Replacement variants of a 68-residue minibinder against a DUF6960 family protein

The target was a DUF6960 family protein from Paenibacillaceae; the sequence shown may be one domain of it. The binder was a minibinder of 68 residues. Structures and outcomes alike were computed, not measured: every effect on binding reported here reflects how a structure prediction model judged the interface.

Target sequence: MAGTWGIYPWFEEDGEELIDERHRDEFRRLKPYGKIFRCVGERDEFIEVQYNDHSYLVKPQLFKKVPTPKFNFGDTIRLRKKPEVIGTISEINWHNQTEKEMYFIEVDGKKKSSRYFSEDLISMEGE
Starting design: QELVEVSVPLKDPKTGETTIVRQMVPAKYAVTAQKALEYEVEMFGGKDYTPDSLKEFIPKFVADRAKQ

Modelled complex:
């Protein structure tokens, strides 16, 4: 489980007991459906999953693996069509239609409203 | 198994016309399927979906849940 990435398509109706109570309200406010989490470990009956700089303990039954994203949270990137634009990865979501990861980025500390796919982005080192 | 209807409006970005996309699902999954469908429409809408492709989403969602 550790080192894998996945979606966790949880709604209240799935049962709050799936989410460790310590961060349950925060996870609820996050609205986890559609987001891609990194699994970083296991603790008893829970897995620890991360979204950006936040961690949650969740029971593993809803965790569905996806291919490893090309970019990680906090990675510095440039736009392929406008290489002078430099940003950081702030959100990674699942695009069901194409079965690919979809990114949102921050530029100059502000989240852009546009969505990006891996082919739209270049690592800061030029590839 | 009891079936119930889930439905969402989908606006065609070219014409502005709205189609109500409907699908029957097992009652056990209806509330979560409805919420997932609303997310897909809010996030992506008619830019990414046609009525037919949005109808295809629902059985996949249910099948994934049934495997758990």
């Amino acid at each position: 489980m550790a080192g894998t990435w996945g979606i966790y398509p949880w709604f209240e109706e799935d049962g709050e007991e799936l989410i460790d109570e310590r961060h349950r309200d925060e996870f609820r406010r996050l609205k986890p459906y559609g987001k891609i989490f990194r699994c970083v470990g296991e603790r008893d009956e829970f897995i620890e999953v991360q979204y950006n700089d936040h961690s949650y303990l969740v029971k593993p039954q809803l965790f569905k693996k996806v291919p490893t994203p090309k970019f990680n949270f906090g990675d510095t990137i440039r736009l392929r069509k406008k290489p002078e634009v430099i940003g950081t990865i702030s959100e990674i979501n699942w695009h069901n239609q194409t079965e690919k990861e979809m990114y949102f980025i921050e530029v100059d500390g502000k989240k852009k409203s546009s969505r990006y796919f891996s082919e739209d982005l270049i690592s800061m080192e030029g590839e | 198994q009891e079936l119930v209807e889930v439905s969402v409006p989908l606006k065609d970005p070219k014409t502005g016309e709205t189609t109500i996309v409907r699908q029957m699902v097992p009652a056990k999954y209806a509330v979560t399927a409805q919420k997932a469908l609303e997310y897909e429409v809010e996030m992506f809408g008619g830019k990414d979906y046609t009525p037919d492709s949005l109808k295809e989403f629902i059985p996949k969602f249910v099948a994934d849940r049934a495997k758990q």

In the modelled complex, the starting design met the target mainly through its first helix. There, the binder's V31 and T32 lay against target E13 and F11 respectively, and K35 contacted both while forming a salt bridge with E13. Further along, A36 touched target F11 and Y33, Y39 covered Y33 and G34, E40 hydrogen-bonded to N96, and F44 sat against H95 and M102. In the loop that follows, D48 paired with target R115 and Y49 contacted Q97. On the second helix, D64 formed a salt bridge with target K64, while R65 bridged to D14 and hydrogen-bonded to the backbone of P9. Each variant below was built on the best design so far, called the parent.

1. The first variant combined K35R, A36K and Y49F. In the parent, K35 paired with target E13 and also touched F11, the small A36 sat against F11 and Y33, and Y49 lay on Q97. The combination is predicted to be severely damaging, and the parent was kept. No reliable pose was obtained, so no new contacts can be described. One possible reason is that lysine at 36 put a long, charged chain where a small one had faced two aromatic rings, but the three replacements were not separated.

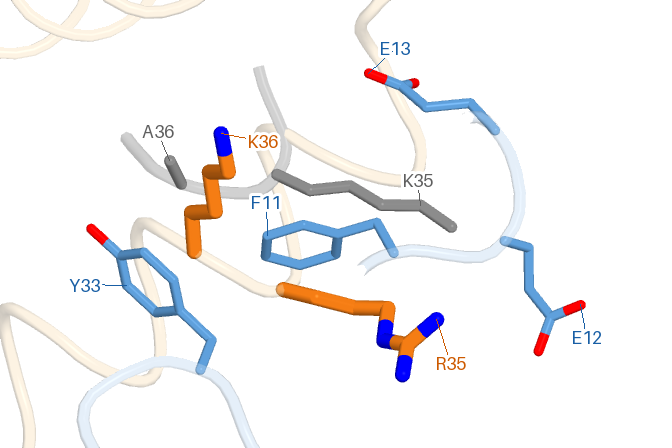
Close-up of A36K and K35R near target F11, E12, E13 and Y33, with old side chains gray, new ones orange and the target's residues blue. Dashes in these pictures mark polar contacts in a single prediction; only those that persist from model to model count as bonds in the text.

2. The next variant carried A36T, D48L and Q68Y. A36 touched target F11 and Y33, D48 held a salt bridge with R115, and Q68, at the binder's end, made only marginal contact with Q61 and L62. Together these replacements are predicted to impair binding, and the parent stayed in place. T36 kept Y33 but not F11, L48 moved onto H95, and Y68 rested on Q61. The backbone of the binder's M43 gained a hydrogen bond to R115. Leucine cannot replace the charge of aspartate, so the lost salt bridge probably contributed.

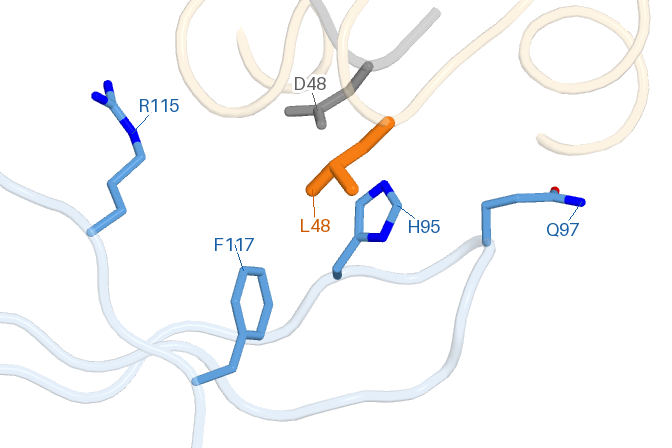
Close-up of D48L near target H95, Q97, R115 and F117.

3. Four replacements came together here: A36V, D48F, Y49R and R65Q. Beyond the A36 contacts with target F11 and Y33, the old residues supplied the D48 salt bridge with R115, the Y49 contact with Q97, and the R65 links to D14 and the backbone of P9. A large loss in affinity was predicted, and the parent was retained. The model gave no trustworthy pose. D48F and R65Q both remove charges that had been paired with the target, which may explain much of the loss, though the individual shares are unknown.

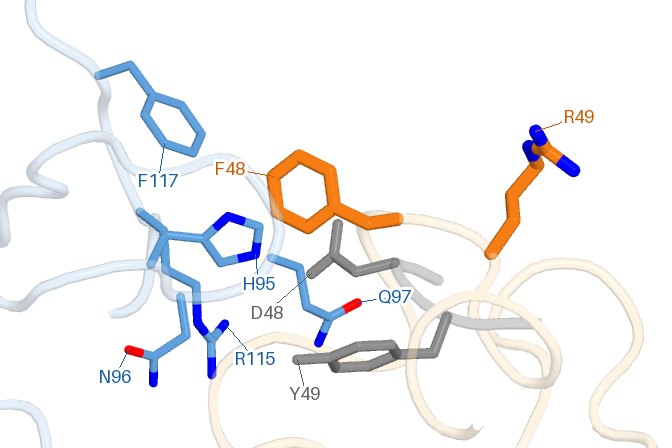
Close-up of D48F and Y49R near target H95, N96, Q97, R115 and F117.

4. This variant joined T32Y, F44Y and Q68A. T32 had touched only target F11, F44 had lain against H95 and M102, and Q68 had made slight contact with Q61 and L62. The modelled interface improved, and the variant became the new parent. Y32 now reached F11, E13 and D14 and hydrogen-bonded to the backbone of E13. Y44 kept both contacts of F44, and A68 remained marginal, while A36 lost its contact with F11. The larger, partly polar tyrosine at 32 is a plausible source of the gain, but the other two replacements came with it.

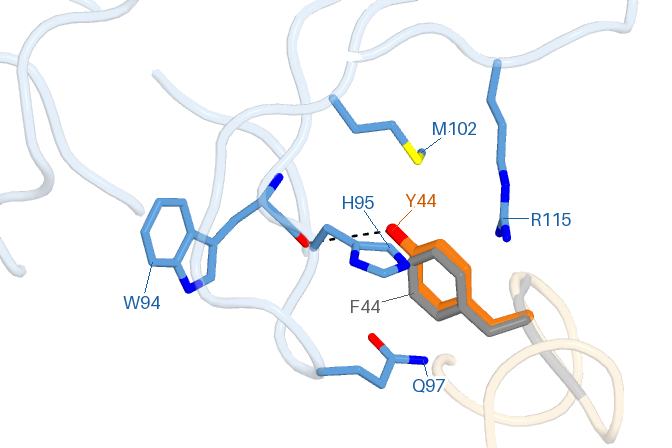
Close-up of F44Y near target W94, H95, Q97, M102 and R115.

5. K35E was tested alone. The lysine contacted target F11 and E13 and formed a salt bridge with E13. Its replacement is predicted to be highly damaging, and the parent was unchanged. The pose was too uncertain to read contacts from. Glutamate reverses the charge at 35, so repulsion from the acidic E13 is the likely reason.

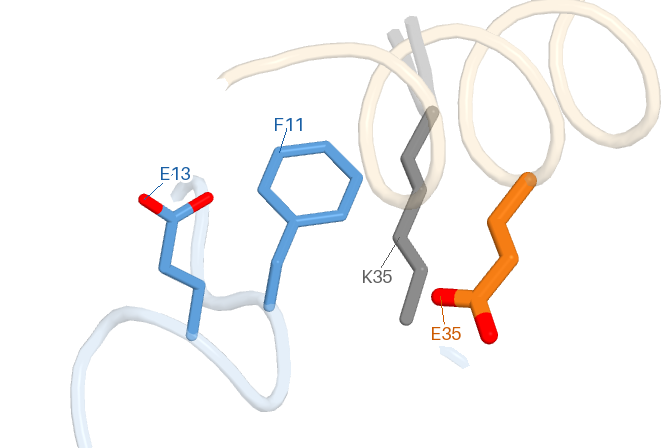
Close-up of K35E near target F11 and E13.

6. A68I was another single replacement, at the last residue of the binder, where alanine made only slight contact with target Q61 and L62. It is predicted to be advantageous, and the variant became the parent. I68 settled against L62. The larger hydrophobic side chain probably suits this leucine better than alanine did.

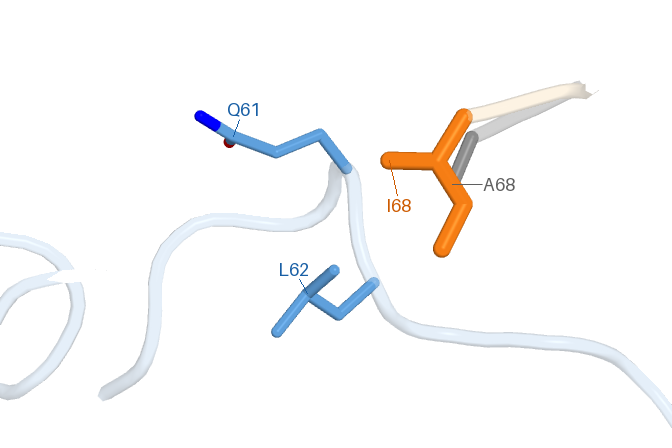
Close-up of A68I near target Q61 and L62.

7. A36V isolated a change at the first helix, where alanine now touched target Y33. Predicted affinity decreased, and the parent was kept. Yet V36 contacted both F11 and Y33, the binder's Y32 gained a hydrogen bond to D14, and E40 gained one to Y33. Against that, K35 lost its packing with E13, and F61 of the binder lost Y33. The contact list does not settle the matter; the extra bulk of valine may have disturbed its neighbors.

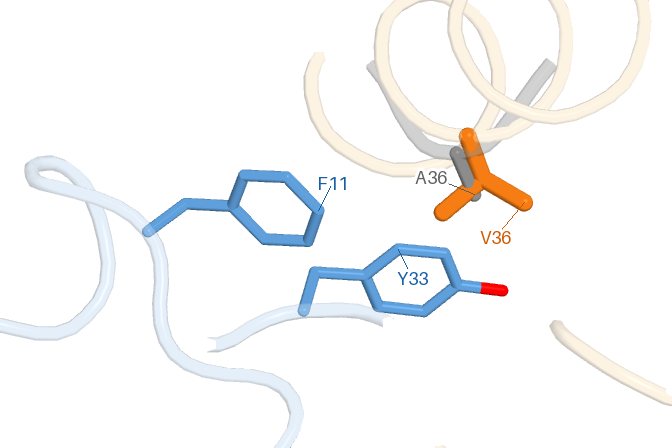
Close-up of A36V near target F11 and Y33.

8. V31G, Y32V, K35R and Y49F were made together. V31 lay on target E13; Y32 touched F11, E13 and D14 and hydrogen-bonded to the backbone of E13; K35 paired with E13; and Y49 contacted Q97. The set is predicted to be damaging, so the parent remained. R35 and F49 reproduced the old contacts, but G31 hardly met E13 and V32 kept only F11. Elsewhere, A36 regained F11, E40 hydrogen-bonded to Y33, and Y44 touched R115. Smaller side chains at 31 and 32 offer less contact surface, which may outweigh those gains.

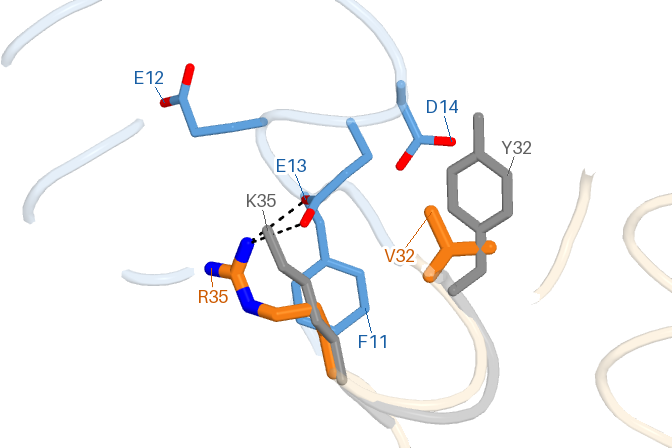
Close-up of Y32V and K35R near target F11, E12, E13 and D14.

9. K35R was then examined by itself, again at the residue that contacted target F11 and E13 and bridged to E13. The replacement is predicted to be tolerated, with essentially no change, and the parent was not replaced. R35 made the same contacts, including the salt bridge. Both side chains are long and positively charged, which probably makes them interchangeable here.

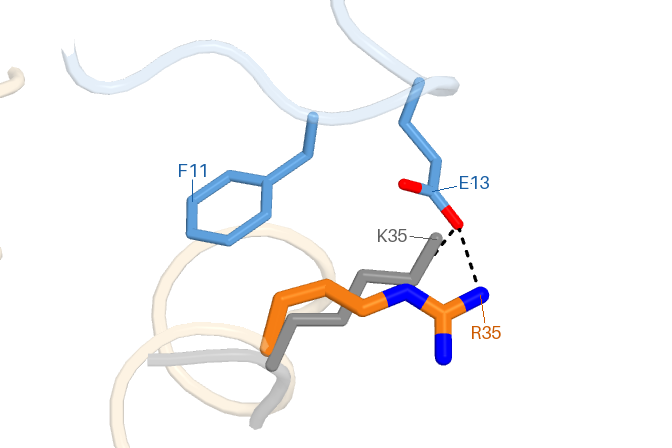
Close-up of K35R near target F11 and E13.

10. Y39Q replaced an aromatic residue that lay against target Y33 and G34. A gain was predicted, and the variant became the parent. Q39 kept Y33 but not G34. The binder's E40 gained a hydrogen bond and packing to Y33, and M43 also came into contact with it, while F61 lost it. The smaller glutamine may leave room for these neighbors to share Y33, though the contacts alone do not prove it.

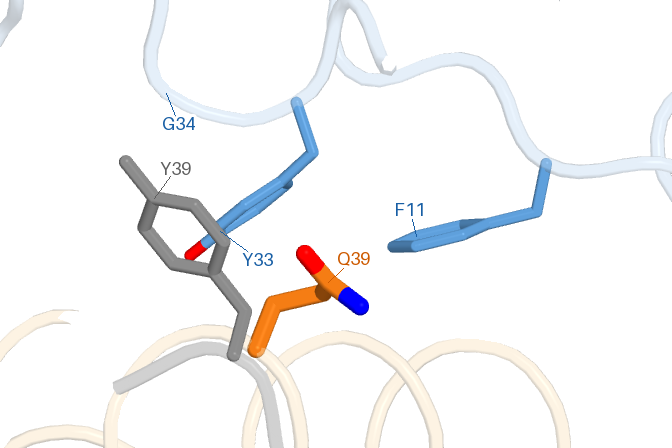
Close-up of Y39Q near target F11, Y33 and G34.

11. Y44F returned phenylalanine to position 44. The tyrosine hydrogen-bonded to the backbone of target W94 and lay against H95 and M102. The predicted effect was neutral, and the parent was kept. F44 held H95 and M102 but, lacking a hydroxyl, lost the hydrogen bond. The shared aromatic ring seems to matter more than that bond.

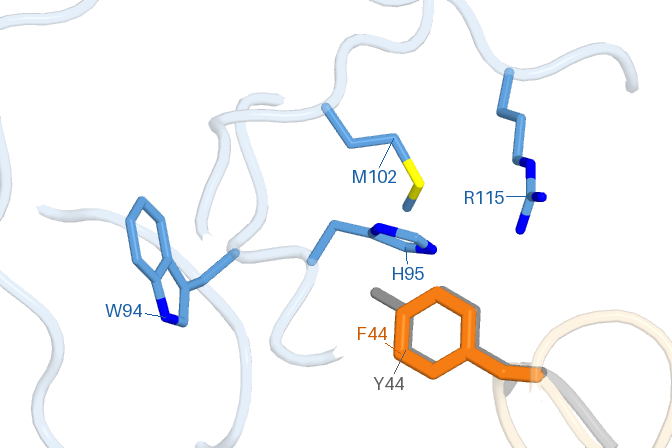
Close-up of Y44F near target W94, H95, M102 and R115.

12. Y32T, Q39F and I68Q were combined. Y32 contacted target E13 and D14 and hydrogen-bonded to the backbone of E13, Q39 lay on Y33, and I68 covered Q61 and L62. Binding is predicted to be greatly impaired, and the parent was retained. T32 touched only F11, F39 met Y33 and G34, and Q68 was marginal. The binder's R65 gained L62, but E40 and M43 lost their packing on Y33. Losing the large side chain at 32 and the hydrophobic one at 68 may both have contributed; the set does not separate them.

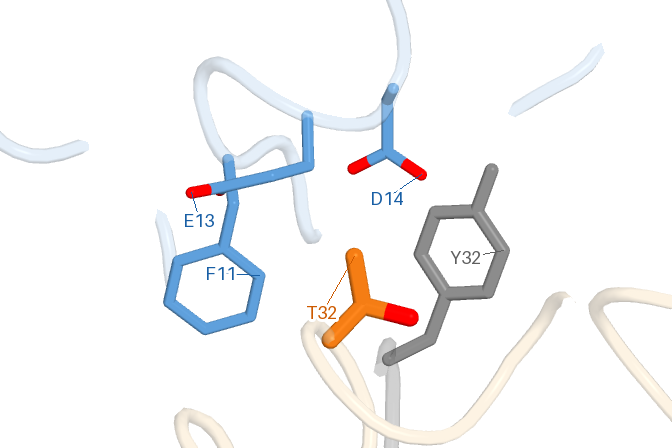
Close-up of Y32T near target F11, E13 and D14.

13. Y44Q removed the aromatic ring that rested on target H95 and M102, along with the hydroxyl bonded to the backbone of W94. The modelled interface deteriorated, and the parent stayed. Q44 formed a hydrogen bond to R115 instead. That new polar contact apparently did not make up for the lost ring.

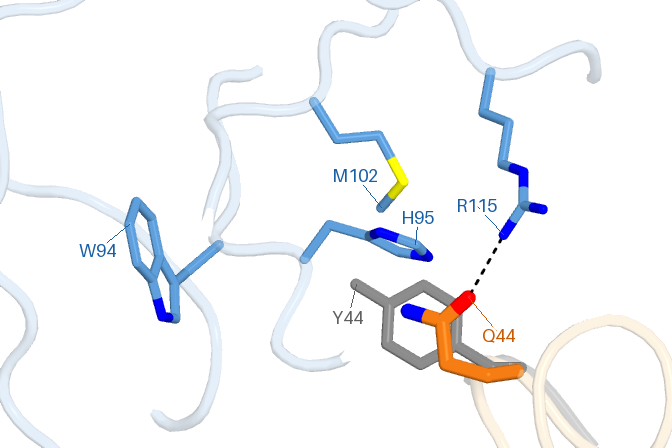
Close-up of Y44Q near target W94, H95, M102 and R115.

14. Q23K, K35R, E42K and M43L were introduced together. Q23 and E42 had no steady contact with the target, K35 paired with E13 and touched F11, and M43 lay on Y33. The combination is predicted to improve binding, and it became the parent. R35 and L43 kept the old contacts, K23 and K42 still had none, and Y32 lost its hydrogen bond to the backbone of E13. The contacts therefore do not explain the gain, and it cannot be assigned to any one replacement.

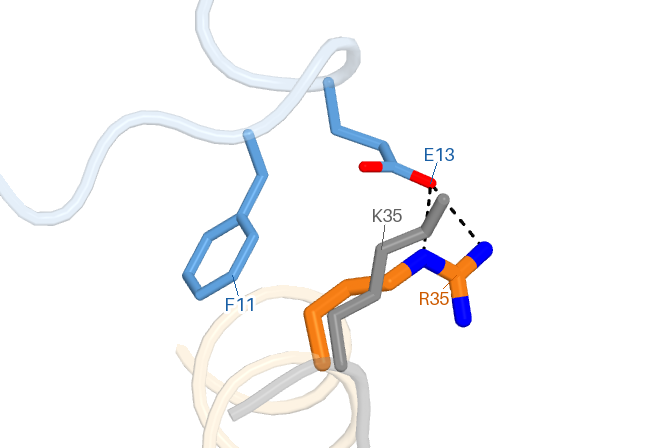
Close-up of K35R near target F11 and E13.

15. Y32D placed an acid where tyrosine had packed against target E13 and D14. A large predicted loss followed, and the parent was kept. No dependable pose emerged. Aspartate gives up the aromatic ring and adds a negative charge beside two acidic residues, so repulsion is a likely cause.

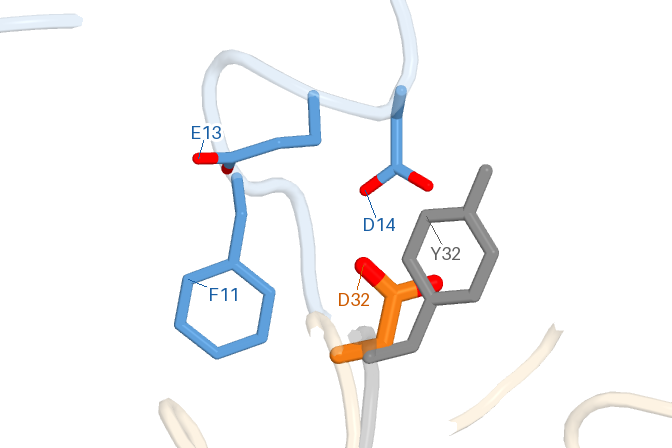
Close-up of Y32D near target F11, E13 and D14.

16. D48E lengthened the acidic side chain in the loop. The aspartate formed a salt bridge with target R115, and its backbone hydrogen-bonded to Q97. Predicted affinity was practically unchanged, and the parent remained. E48 kept the salt bridge and hydrogen-bonded to H95 and Q97, while Y44 of the binder also touched R115. Keeping the negative charge probably explains the tolerance.

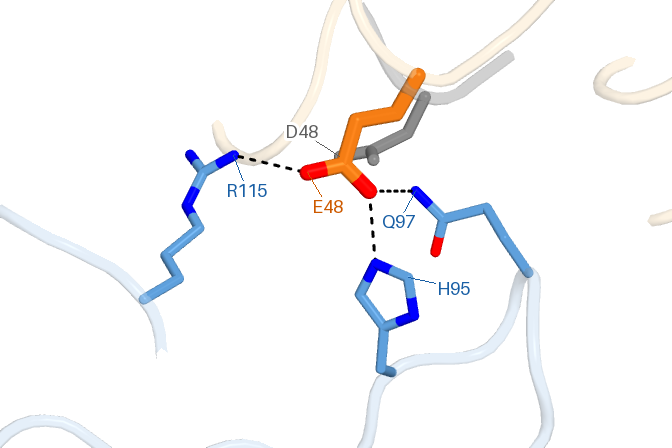
Close-up of D48E near target H95, Q97 and R115.

17. D64E made a similar exchange on the second helix, where aspartate contacted and bridged to target K64. It is predicted to be tolerated, with no clear gain or loss, and the parent was unchanged. E64 reproduced both interactions, as expected when one acid replaces another opposite a lysine.

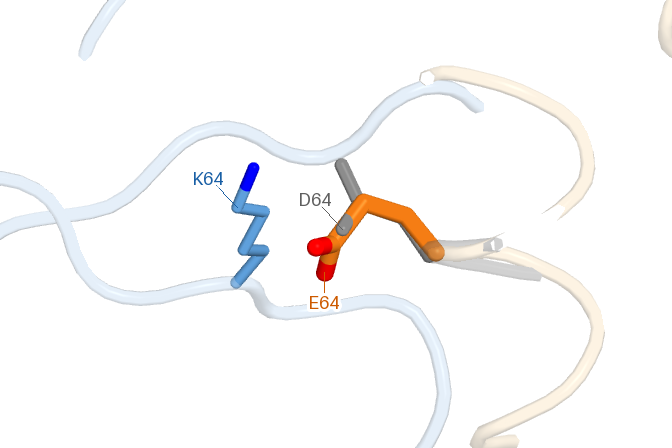
Close-up of D64E near target K64.

18. R35E reversed the charge of the arginine that paired with target E13 and touched F11. The replacement is predicted to be severely damaging, and the parent was retained. Once more no pose could be relied on. As with K35E, an acid facing E13 would be expected to repel it.

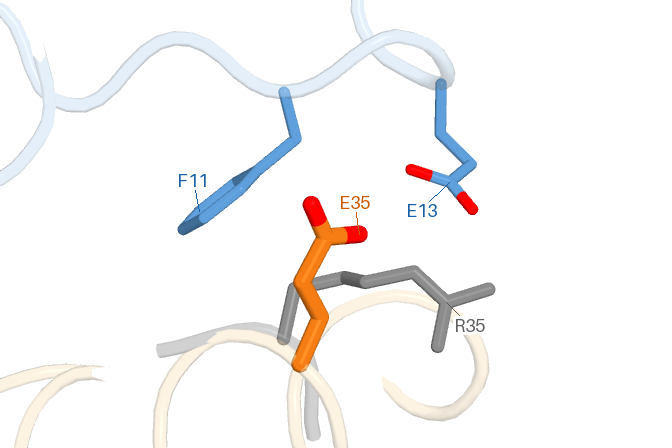
Close-up of R35E, laid onto the earlier design's pose, near target F11 and E13.

19. V31S, R35K and D64E were made together. V31 lay on target E13, R35 paired with E13 and touched F11, and D64 bridged to K64. The set is predicted to impair binding, and the parent was not replaced. K35 and E64 kept the old interactions, while S31 exchanged packing for a hydrogen bond to E13. Since D64E alone had been neutral, the loss may lie in the smaller, more polar serine, but R35K was not tested alone.

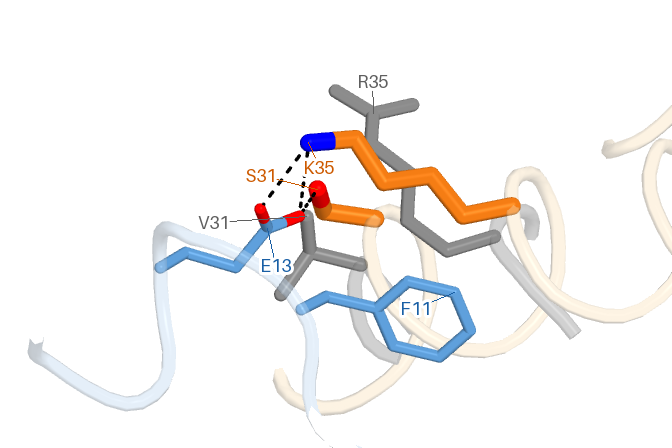
Close-up of R35K and V31S near target F11 and E13.

The best design was therefore the fourteenth variant, whose modelled interface was confident and whose predicted improvement over the starting design was large. It differs from the start by Q23K, T32Y, K35R, Y39Q, E42K, M43L, F44Y and Q68I.

Final design: QELVEVSVPLKDPKTGETTIVRKMVPAKYAVYAQRALEQEVKLYGGKDYTPDSLKEFIPKFVADRAKI

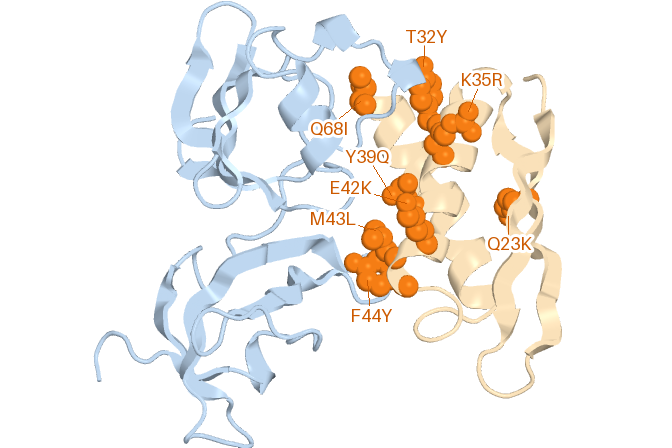
The whole final complex, with the target pale blue, the binder pale orange, and the side chains that differ from the start shown as orange spheres.

The predictions favor a binder that matches the target's charges and covers its exposed rings and hydrophobic side chains. Position 35 needs a long, positive side chain opposite target E13: lysine and arginine were equivalent when compared directly, and glutamate failed badly in both parents. Position 32 favors tyrosine beside E13 and D14; aspartate alone was severely damaging, and valine and threonine appeared only in losing combinations.

Position 44 wants an aromatic ring against H95 and M102, whether tyrosine or phenylalanine, rather than glutamine. Position 36 is best left as alanine: valine alone was worse, and lysine and threonine occurred only in losing sets. At 39, glutamine was preferred to tyrosine next to Y33. At 68, isoleucine was preferred to alanine near L62.

Acids suit positions 48 and 64, facing R115 and K64, and aspartate and glutamate performed alike at each. Uncharged replacements at 48 were tried only in losing groups. Valine at 31, tyrosine at 49 and arginine at 65 are reasonable to keep, but their replacements were never isolated. The shared gain from changes at 23, 35, 42 and 43 also remains unassigned. Above all, the predictions advise against placing an acid near E13 and D14.